The target is arsenate reductase from Saprolegniaceae.

Target sequence: MPATLYQNPLCNKCCTAKAMLLKYNEERPDESKLDYQVFEYLHVSWTREMLEDILAKIVPGEKSPSPLVMMRKIESEFTDLGLDKLDPVADRLRLLDAMIAHPILIERPIFIVDDKAVVARPADRIFELLS

Starting antibody Fv, each chain numbered sequentially: VH: EVKLHQSGAELVNPGASVKISCKAPGYTLKGRLLEWVKQRPGHGLEWIGEIALYLGLINYNEKFKDKATFTADTSSNTAYMQLSSLTSDDSAVYYCAKLDSNYWGQGTTVTVSS VL: DIELTQSPSSMYASLGERVTITCKASQDVDDDLNWFQQKPGKSPKTLIYHLDSLVDGVPSRFSGSGSGQDYSLIISSLEFEDMGIYYCLQDKKYPFTFGGGTKLELK

In silico complex, binder last:
């Protein structure tokens, strides 16, 4: 299965993560190169199912990981929508729905390989998923 | 607390070169970003650059591109910074660090004699 | 290059006092603002990475906040061990740049 990088090409950490993937593959034989896809996260039609899948991969073994682990709290939307006042357990679905309605609220880059994912800040966290 | 181990202090002549080592016993830095930082006495901190260990991806501060050279040795889990053409302005303490963690070297004092 | 201006450059504070150190960036650095502490004679250590995330082992009395160009490090109740020099760093754009430092001394 191909790995996935959700990114914004204007974000420096996203550019660094992508450069690392290119260098990683340059030094590998063709049969062992990582197959990966790059998506601009602001243009993705997010769903609760997609977000729950990512959360489960970021925090494996946890039944209901907090949506906050993948959210950009610095964005004005976070405060303007009152998300800073929500209980991440009781209001979990509201946090997920906010990310669906406002993808800018999703932190980037996100790197996914098989059953694991990281928010790659700093960018070299992608190597937590590469062998 | 120091989790990276740097080579010892250097007293060197103007125009010489010095090579500072930084190793992480018991911790692999494979693929990780390692930062190099300069601190002169009574001055703040300056970012020299970073290296993605064992990938050959390097970002130098343009100010230091003709002064510093980063390398790494995979077999010993050791990163190096070489400083060339030393002048009195290069007298400083130099650190290696992983900025998102508590992994800072103890520093290497370089003194350029006159 | 993004310039970081720290305020104050030095200050005195009493044990138990709330301390606020500021860092002003010459341009927006989002949540790519980090804080370091350096005690006399020691190497720096990272307190906060990515705006407000405390590094493991850092006491909860430390917090970071801010957005855009204006950022703060807050010590909720000063302890003796908190004396030293505090630096901010932006890692949004190359080259990464540090603030000039804030020296915190016990009154």
């Amino acid at each position: 299965m191909p790995a996935t990088l959700y990114q914004n090409p204007l974000c420096n950490k996203c550019c660094t993560a992508k450069a690392m993937l290119l260098k990683y593959n340059e030094e590998r034989p063709d049969e062992s190169k990582l197959d990966y896809q790059v998506f601009e996260y602001l243009h993705v039609s997010w769903t609760r199912e997609m977000l729950e899948d990512i959360l489960a991969k970021i925090v494996p073994g946890e039944k209901s990981p907090s949506p906050l682990v993948m959210m950009r709290k610095i964005e004005s939307e976070f405060t303007d929508l009152g998300l800073d006042k929500l209980d991440p357990v009781a209001d979990r679905l509201r946090l997920l729905d906010a990310m669906i309605a406002h993808p800018i609220l999703i932190e980037r880059p996100i790197f996914i390989v098989d059953d694991k994912a990281v928010v790659a800040r700093p960018a070299d966290r992608i190597f937590e998923l590469l062998s | 607390e120091v989790k990276l181990h740097q080579s010892g202090a250097e007293l060197v002549n103007p125009g010489a070169s010095v090579k500072i080592s930084c190793k992480a016993p018991g911790y692999t830095l494979k693929g990780r970003l390692l930062e190099w930082v300069k601190q002169r006495p009574g001055h703040g901190l300056e970012w020299i650059g970073e290296i993605a260990l064992y990938l050959g991806l390097i970002n130098y501060n343009e100010k230091f591109k003709d002064k510093a050279t980063f390398t790494a040795d995979t077999s010993s889990n050791t990163a190096y910074m070489q400083l060339s053409s030393l002048t009195s302005d290069d007298s400083a303490v130099y650190y290696c660090a992983k900025l998102d963690s508590n992994y800072w070297g103890q520093g290497t004092t370089v003194t350029v004699s006159s | 290059d993004i310039e970081l201006t720290q305020s104050p450059s030095s200050m005195y504070a009493s044990l138990g006092e709330r301390v606020t150190i500021t860092c002003k960036a010459s341009q927006d650095v989002d949540d790519d603002l980090n804080w370091f502490q350096q005690k006399p004679g020691k190497s720096p250590k990272t307190l906060i990475y990515h705006l407000d995330s405390l590094v493991d082992g850092v006491p909860s009395r430390f917090s970071g906040s801010g957005s855009g160009q204006d950022y703060s490090l807050i010590i909720s109740s000063l302890e003796f061990e908190d004396m030293g020099i505090y630096y901010c760093l932006q890692d949004k754009k190359y080259p990464f740049t540090f603030g000039g430092g804030t020296k915190l001394e016990l009154k």

All structures and effects described here are computational predictions of the binding interface, not measurements.

With heavy-chain p.Gly31Lys in place, the binder is predicted to underperform the starting design, which remains the baseline. Gly31, in CDR-H1, only grazes the target's Met20, Asp124 and Phe127. Lysine grazes Asp124 alone and forms no salt bridge, so the added charge finds no partner. Elsewhere, light-chain Tyr94 loses its hydrogen bond to the target's Thr16, though neither change clearly explains the decline.

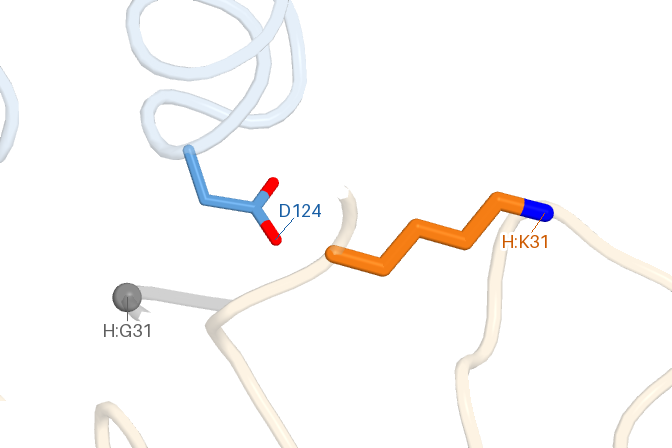
Heavy-chain p.Gly31Lys near Asp124, with the old binder laid onto the new pose, the old side chain in gray, the new in orange and target residues in blue. The close-ups each come from a single predicted structure, whose polar contacts are dashed; the description keeps to bonds found in a majority of the models.

The next trial, heavy-chain p.Lys98Arg + light-chain p.Asp30Leu + p.Tyr49Arg, greatly hurts predicted binding. In the baseline, Lys98 in CDR-H3 forms a salt bridge with the target's Asp124, Asp30 in CDR-L1 pairs with Arg72, and framework Tyr49 rests against Pro122. The variant cannot be placed reliably on the target. Leucine cannot replace an ion pair, but no substitution can be singled out.

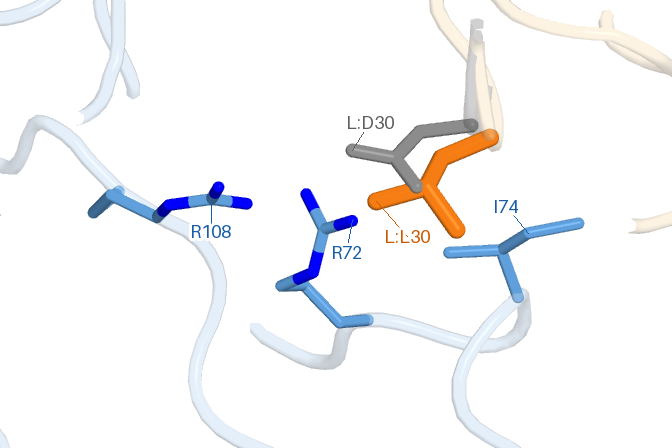
Light-chain p.Asp30Leu with target residues Arg72, Ile74 and Arg108.

The light-chain p.Asp91Gln substitution sharply reduces predicted affinity for the target. Asp91, in CDR-L3, holds the target's Lys13 through a salt bridge and a backbone hydrogen bond. Glutamine is longer and neutral, and with it no dependable binding pose emerges. A short acidic side chain beside Lys13 therefore seems to be an anchor.

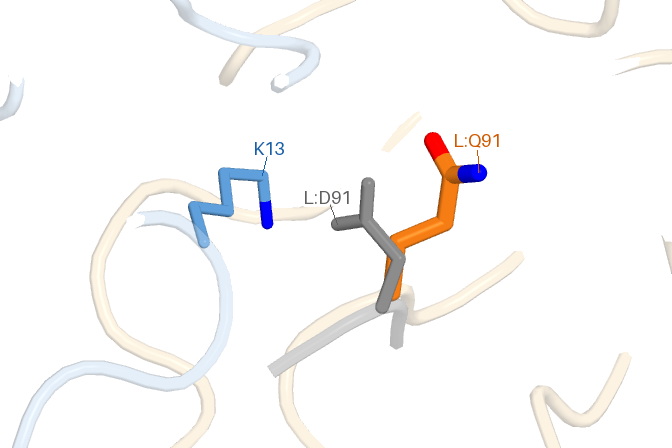
Light-chain p.Asp91Gln with the target's Lys13.

With heavy-chain p.Leu33His in place, the modelled binder falls far behind the baseline. Leu33, in CDR-H1, lies against the target's Met20 and Asp124 and makes a backbone hydrogen bond to Asp124. The histidine variant has no trustworthy pose to inspect, but a rigid, polar ring plausibly fits poorly against the greasy methionine.

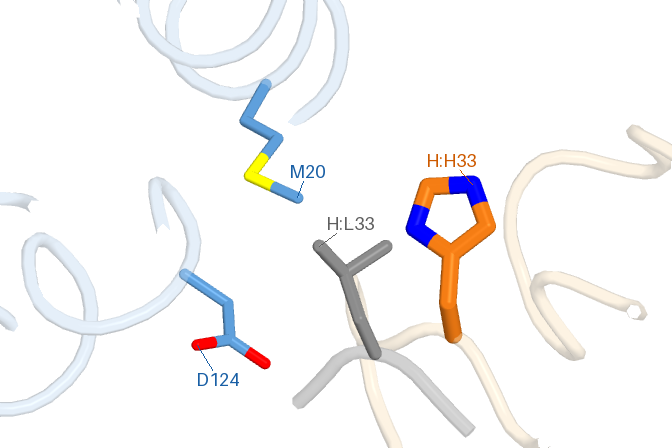
Heavy-chain p.Leu33His with target residues Met20 and Asp124.

A quick pass on light-chain p.Leu51Ile suggests that it hurts predicted binding. Leu51, in CDR-L2, just brushes the target's Ile74, whereas isoleucine packs against it. Light-chain Tyr94 again loses its hydrogen bond to Thr16. Closer hydrophobic contact would ordinarily help, and the contacts leave this result unexplained.

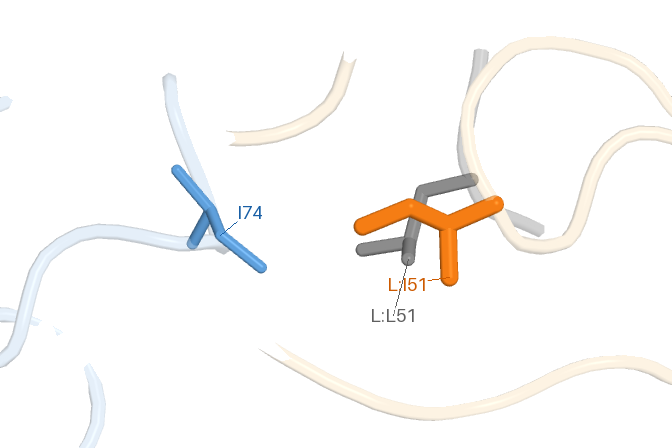
Light-chain p.Leu51Ile with the target's Ile74.

The light-chain p.Tyr94Phe substitution enhances predicted affinity and enters the baseline. Tyr94, in CDR-L3, lies against the target's Asn12 and hydrogen-bonds to Thr16. Phenylalanine keeps the ring on Asn12 and gives up that bond, while light-chain Lys92 loses a backbone hydrogen bond to Asn12. The ring appears to be what counts. A hydroxyl must shed water to enter an interface, and its hydrogen bond may not repay that cost here.

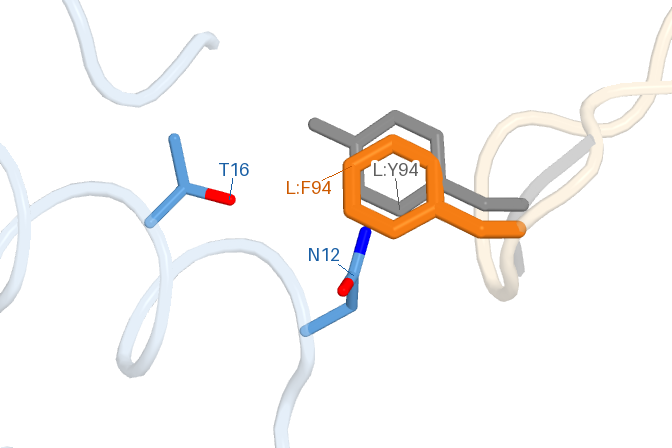
Light-chain p.Tyr94Phe with target residues Asn12 and Thr16.

With heavy-chain p.Leu33Ala + p.Gly56Ser + light-chain p.Tyr49Asn in place, the binder is predicted to do far worse than the new baseline. Alanine removes most of the side chain that meets the target's Met20, asparagine removes the ring on Pro122, and serine adds bulk where CDR-H2 skims Lys23. The variant's position on the target is too uncertain to read contacts from. Lost packing is a reasonable suspect, but the effects cannot be separated.

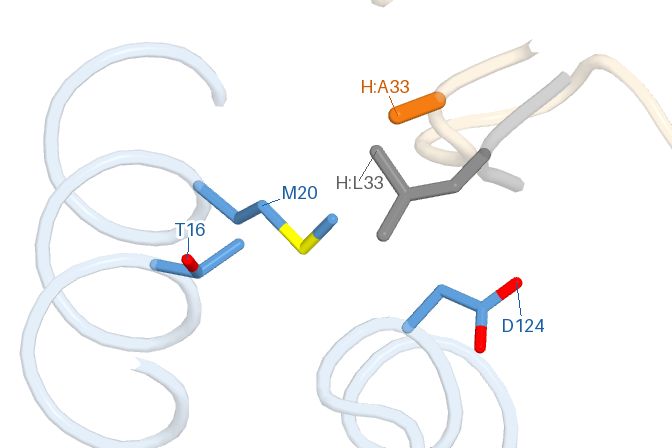
Heavy-chain p.Leu33Ala with target residues Thr16, Met20 and Asp124.

Heavy-chain p.Leu33Gly + p.Leu55Val + light-chain p.Asp30Glu seems to hurt binding in the prediction. Gly33 keeps the backbone hydrogen bond to the target's Asp124 but loses the packing on it and on Met20. In CDR-H2, Leu55 covers Met20, Lys23 and Phe127, while valine trades Met20 for Tyr24. Glu30 preserves the salt bridge to Arg72, although light-chain Asp31 loses its own.

Heavy-chain Tyr54 gains contact with Tyr24 and Phe127, and heavy-chain Arg32 leans on Arg125 while losing a hydrogen bond to the Asp124 backbone. Uncovering Met20 may be the main cost, though this trial does not isolate it.

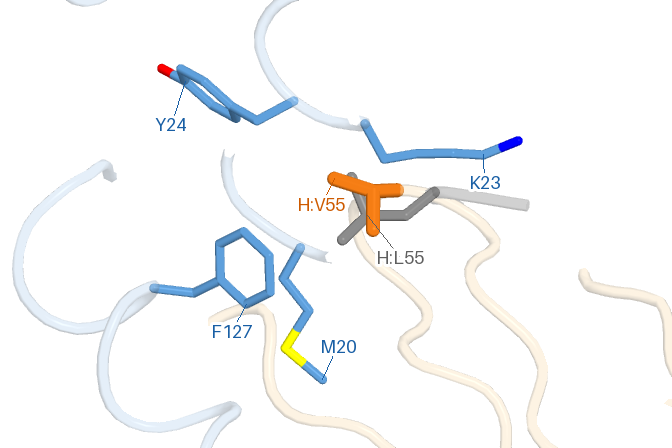
Heavy-chain p.Leu55Val with target residues Met20, Lys23, Tyr24 and Phe127.

The heavy-chain p.Ile58Pro substitution is about neutral for predicted affinity and is not kept. Neither residue at this CDR-H2 position makes lasting contact with the target, which probably explains the tolerance. Heavy-chain Arg32 loses its hydrogen bond to the Asp124 backbone at no evident cost.

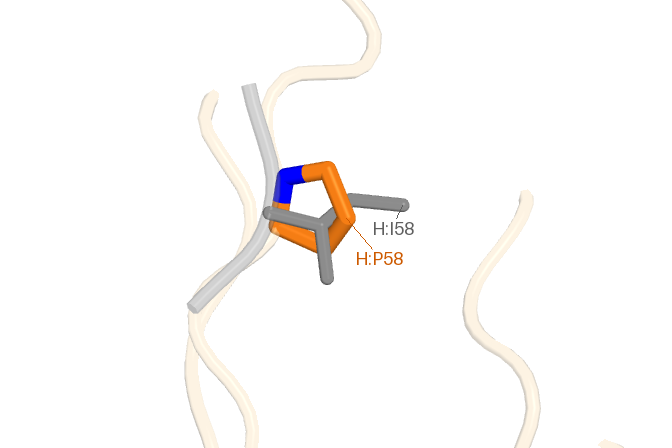
Heavy-chain p.Ile58Pro, with no target residue close enough to draw.

With heavy-chain p.Gly31Asp + p.Gly56Asn + light-chain p.Tyr49His in place, the binder is expected to underperform the baseline by a wide margin. Asp31 now presses against the target's Phe127, and Asn56 skims Lys23 much as glycine does. His49 fails to hold the contact that tyrosine makes with Pro122. A carboxylate against a hydrophobic ring and the loss of aromatic packing on proline could each contribute.

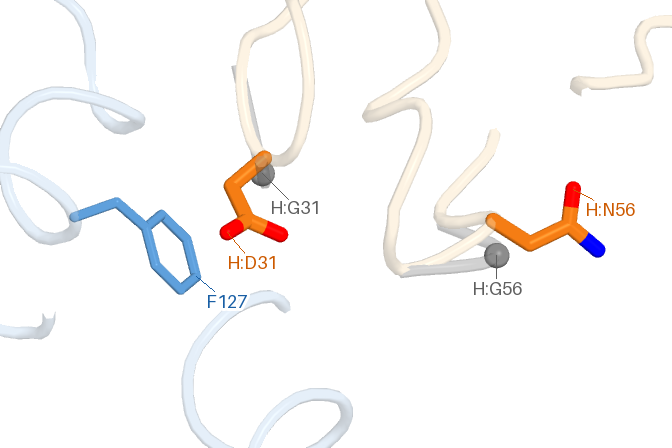
Heavy-chain p.Gly31Asp + p.Gly56Asn with the target's Phe127.

Light-chain p.Lys92Tyr seems to hurt predicted binding badly. Lysine and tyrosine alike make only glancing contact with the target's Asn12 from CDR-L3. The visible differences are at light-chain Asp30, which gains a salt bridge with Arg108 but also comes close to the like-charged Glu75. That repulsion may play a part, but the contacts hardly account for so large a drop.

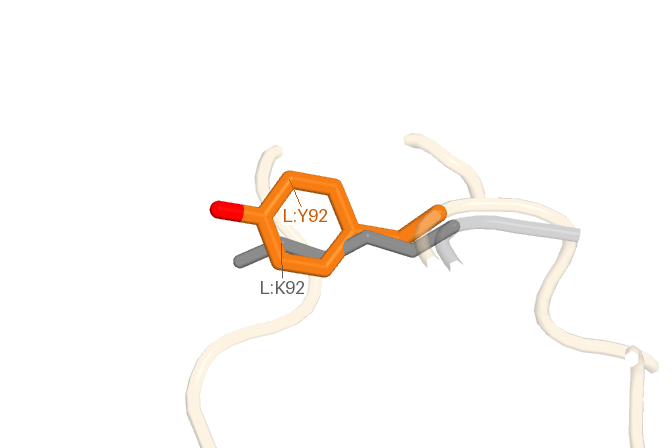
Light-chain p.Lys92Tyr, with no target residue close enough to draw.

The combination heavy-chain p.Leu55Asp + p.Leu57Val + light-chain p.His50Asn reduces predicted affinity. Asp55 retains contact with the target's Lys23 but leaves Met20 and Phe127. Val57, also in CDR-H2, keeps leucine's contacts with Ala19 and Met20 and adds Lys23. In CDR-L2, Asn50 still lies against Arg121 and hydrogen-bonds to its backbone, replacing histidine's bond to Glu107.

Elsewhere, heavy-chain Tyr54 reaches Tyr24 and light-chain Asp52 pairs with Lys73, while light-chain Tyr49 leaves Pro122 and heavy-chain Arg32 loses its bond to the Asp124 backbone. An acid on the hydrophobic Met20 and Phe127 patch is a likely liability, though unproven among so many changes.

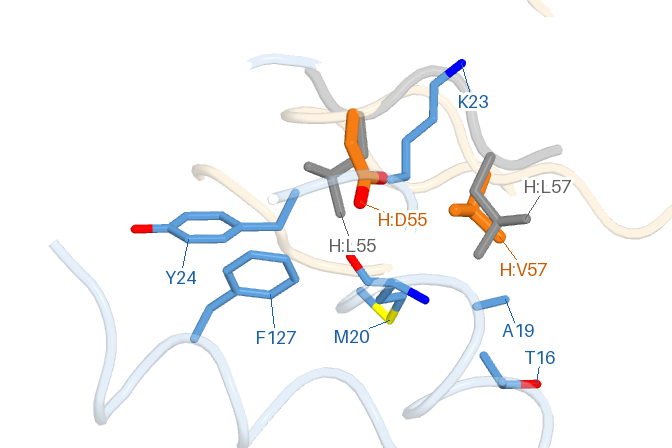
Heavy-chain p.Leu55Asp + p.Leu57Val with target residues Thr16, Ala19, Met20, Lys23, Tyr24 and Phe127.

With light-chain p.Asp30Asn in place, the modelled binder trails the baseline. Aspartate forms a salt bridge with the target's Arg72, whereas asparagine merely rests on Ile74. Because the side chains are almost the same shape, the result points to the negative charge as the useful feature.

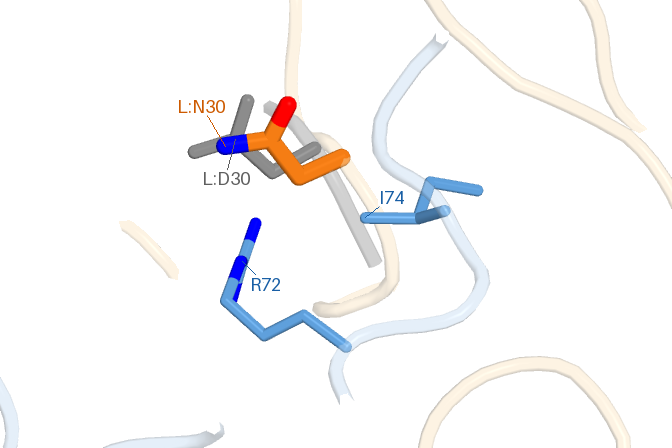
Light-chain p.Asp30Asn with target residues Arg72 and Ile74.

Heavy-chain p.Ala52Ser + p.Tyr54Arg + p.Leu55Val seems to help predicted binding, and all three CDR-H2 substitutions join the baseline. Ser52 brushes the target's Phe127 as well as the Met20 that alanine grazes. Where Tyr54 has no lasting contact, arginine lies along Tyr24 and Phe127 and hydrogen-bonds to the Ser131 backbone, despite coming near the positive Arg28. Val55 keeps Met20, Lys23 and Phe127 and adds Tyr24.

Heavy-chain Leu57 also reaches Lys23, while heavy-chain Arg32 loses its packing and hydrogen bond with Asp124. Broader coverage of the aromatic patch probably drives the gain. No substitution earns the credit alone, and Val55 also appears in an earlier combination that fares worse.

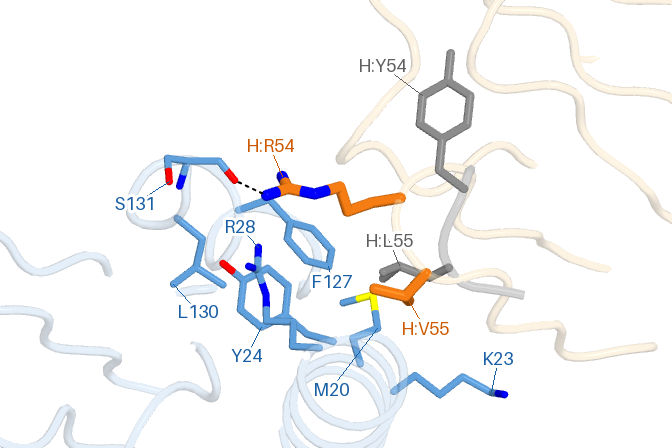
Heavy-chain p.Tyr54Arg + p.Leu55Val with target residues Met20, Lys23, Tyr24, Arg28, Phe127, Leu130 and Ser131.

The heavy-chain p.Gly31Phe substitution leaves predicted affinity about the same and is not carried forward. Glycine grazes the target's Asp124 and Phe127, and phenylalanine makes no persistent contact. Bulk seems tolerable here, so size alone is unlikely to explain the earlier declines with charged residues.

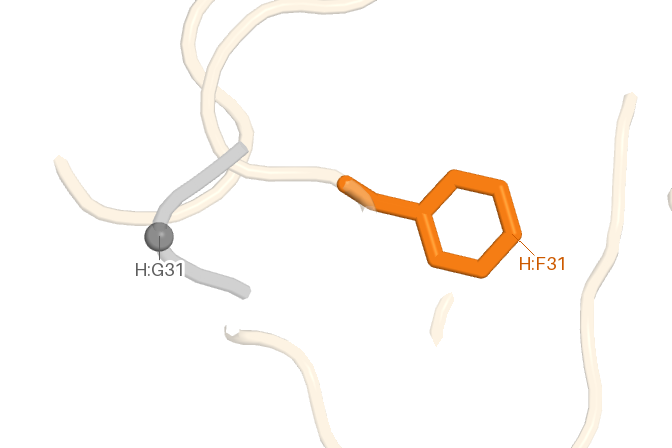
Heavy-chain p.Gly31Phe, with the old binder laid onto the new pose and no target residue close enough to draw.

With heavy-chain p.Leu57Ile in place, the binder is predicted to fall well short of the baseline. Both isomers pack against the target's Ala19, Met20 and Lys23, but light-chain Asp31 loses its salt bridge with Arg72 across the interface. Branching closer to the backbone might shift the fit, as it could with the earlier valine, although the local contacts do not explain such a large loss.

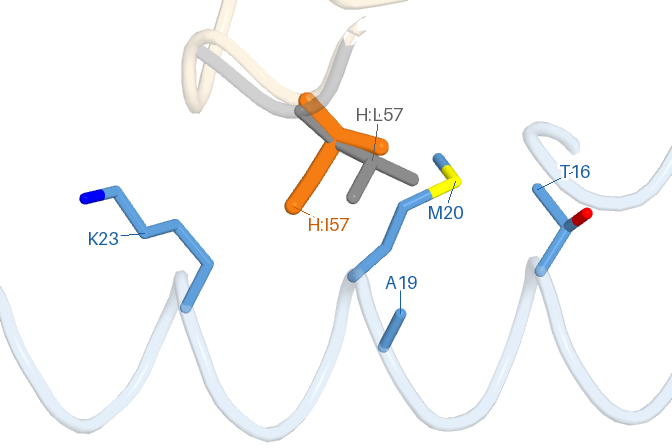
Heavy-chain p.Leu57Ile with target residues Thr16, Ala19, Met20 and Lys23.

Heavy-chain p.Arg32Ile seems to help predicted binding and is kept. This CDR-H1 arginine forms a salt bridge with the target's Asp124 in the starting design, but only grazes it in the current baseline, as does isoleucine. No new contact explains the gain. Removing a long, charged side chain that has lost its partner may simply make binding less costly.

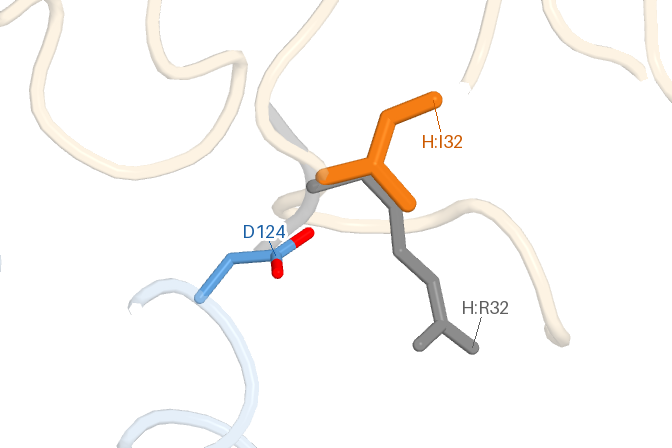
Heavy-chain p.Arg32Ile with the target's Asp124.

The best design overall carries heavy-chain p.Arg32Ile + p.Ala52Ser + p.Tyr54Arg + p.Leu55Val + light-chain p.Tyr94Phe. It is predicted to bind far better than the starting design, with a confidently modelled interface.

Final sequence: VH: EVKLHQSGAELVNPGASVKISCKAPGYTLKGILLEWVKQRPGHGLEWIGEISLRVGLINYNEKFKDKATFTADTSSNTAYMQLSSLTSDDSAVYYCAKLDSNYWGQGTTVTVSS VL: DIELTQSPSSMYASLGERVTITCKASQDVDDDLNWFQQKPGKSPKTLIYHLDSLVDGVPSRFSGSGSGQDYSLIISSLEFEDMGIYYCLQDKKFPFTFGGGTKLELK

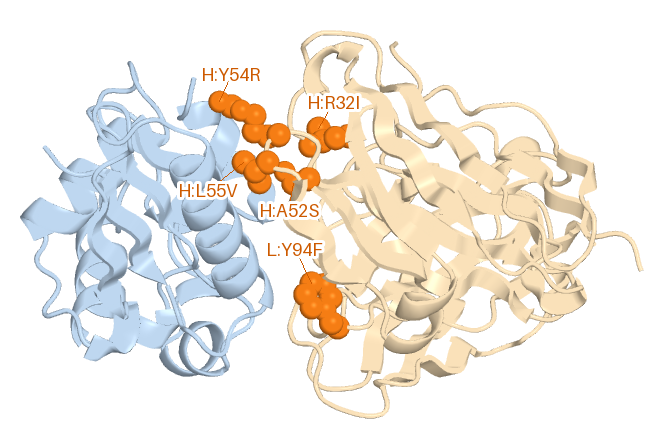
The final complex, with the target in pale blue, the binder in pale orange and side chains that differ from the start as orange spheres.

Against this target, the predictions favor acidic light-chain residues facing its basic side chains: Asp91 on Lys13, Asp32 on Lys13 and Arg121, and Asp30 and Asp31 on Arg72. Neutral amides at 30 and 91 both do worse. Light-chain Phe94 supplies a ring against Asn12 with no need for a hydroxyl. The best design also keeps light-chain Tyr49 on Pro122 and His50 on Arg121, along with heavy-chain Asp100 on Pro122 and Lys98 paired with Asp124, though none of these is tested alone.

On the heavy chain, the predictions favor aliphatic coverage of the target's Met20 and its neighbors by Leu33, Val55 and Leu57, with Arg54 extending across Tyr24 and Phe127. Once position 32 no longer pairs with Asp124, isoleucine is preferred to arginine. They disfavor histidine at heavy-chain 33, lysine at heavy-chain 31, isoleucine at heavy-chain 57 or light-chain 51, and tyrosine at light-chain 92. On the weaker evidence of combined substitutions, they also argue against shrinking heavy-chain Leu33, replacing light-chain Tyr49 or placing an acid beside the target's Phe127.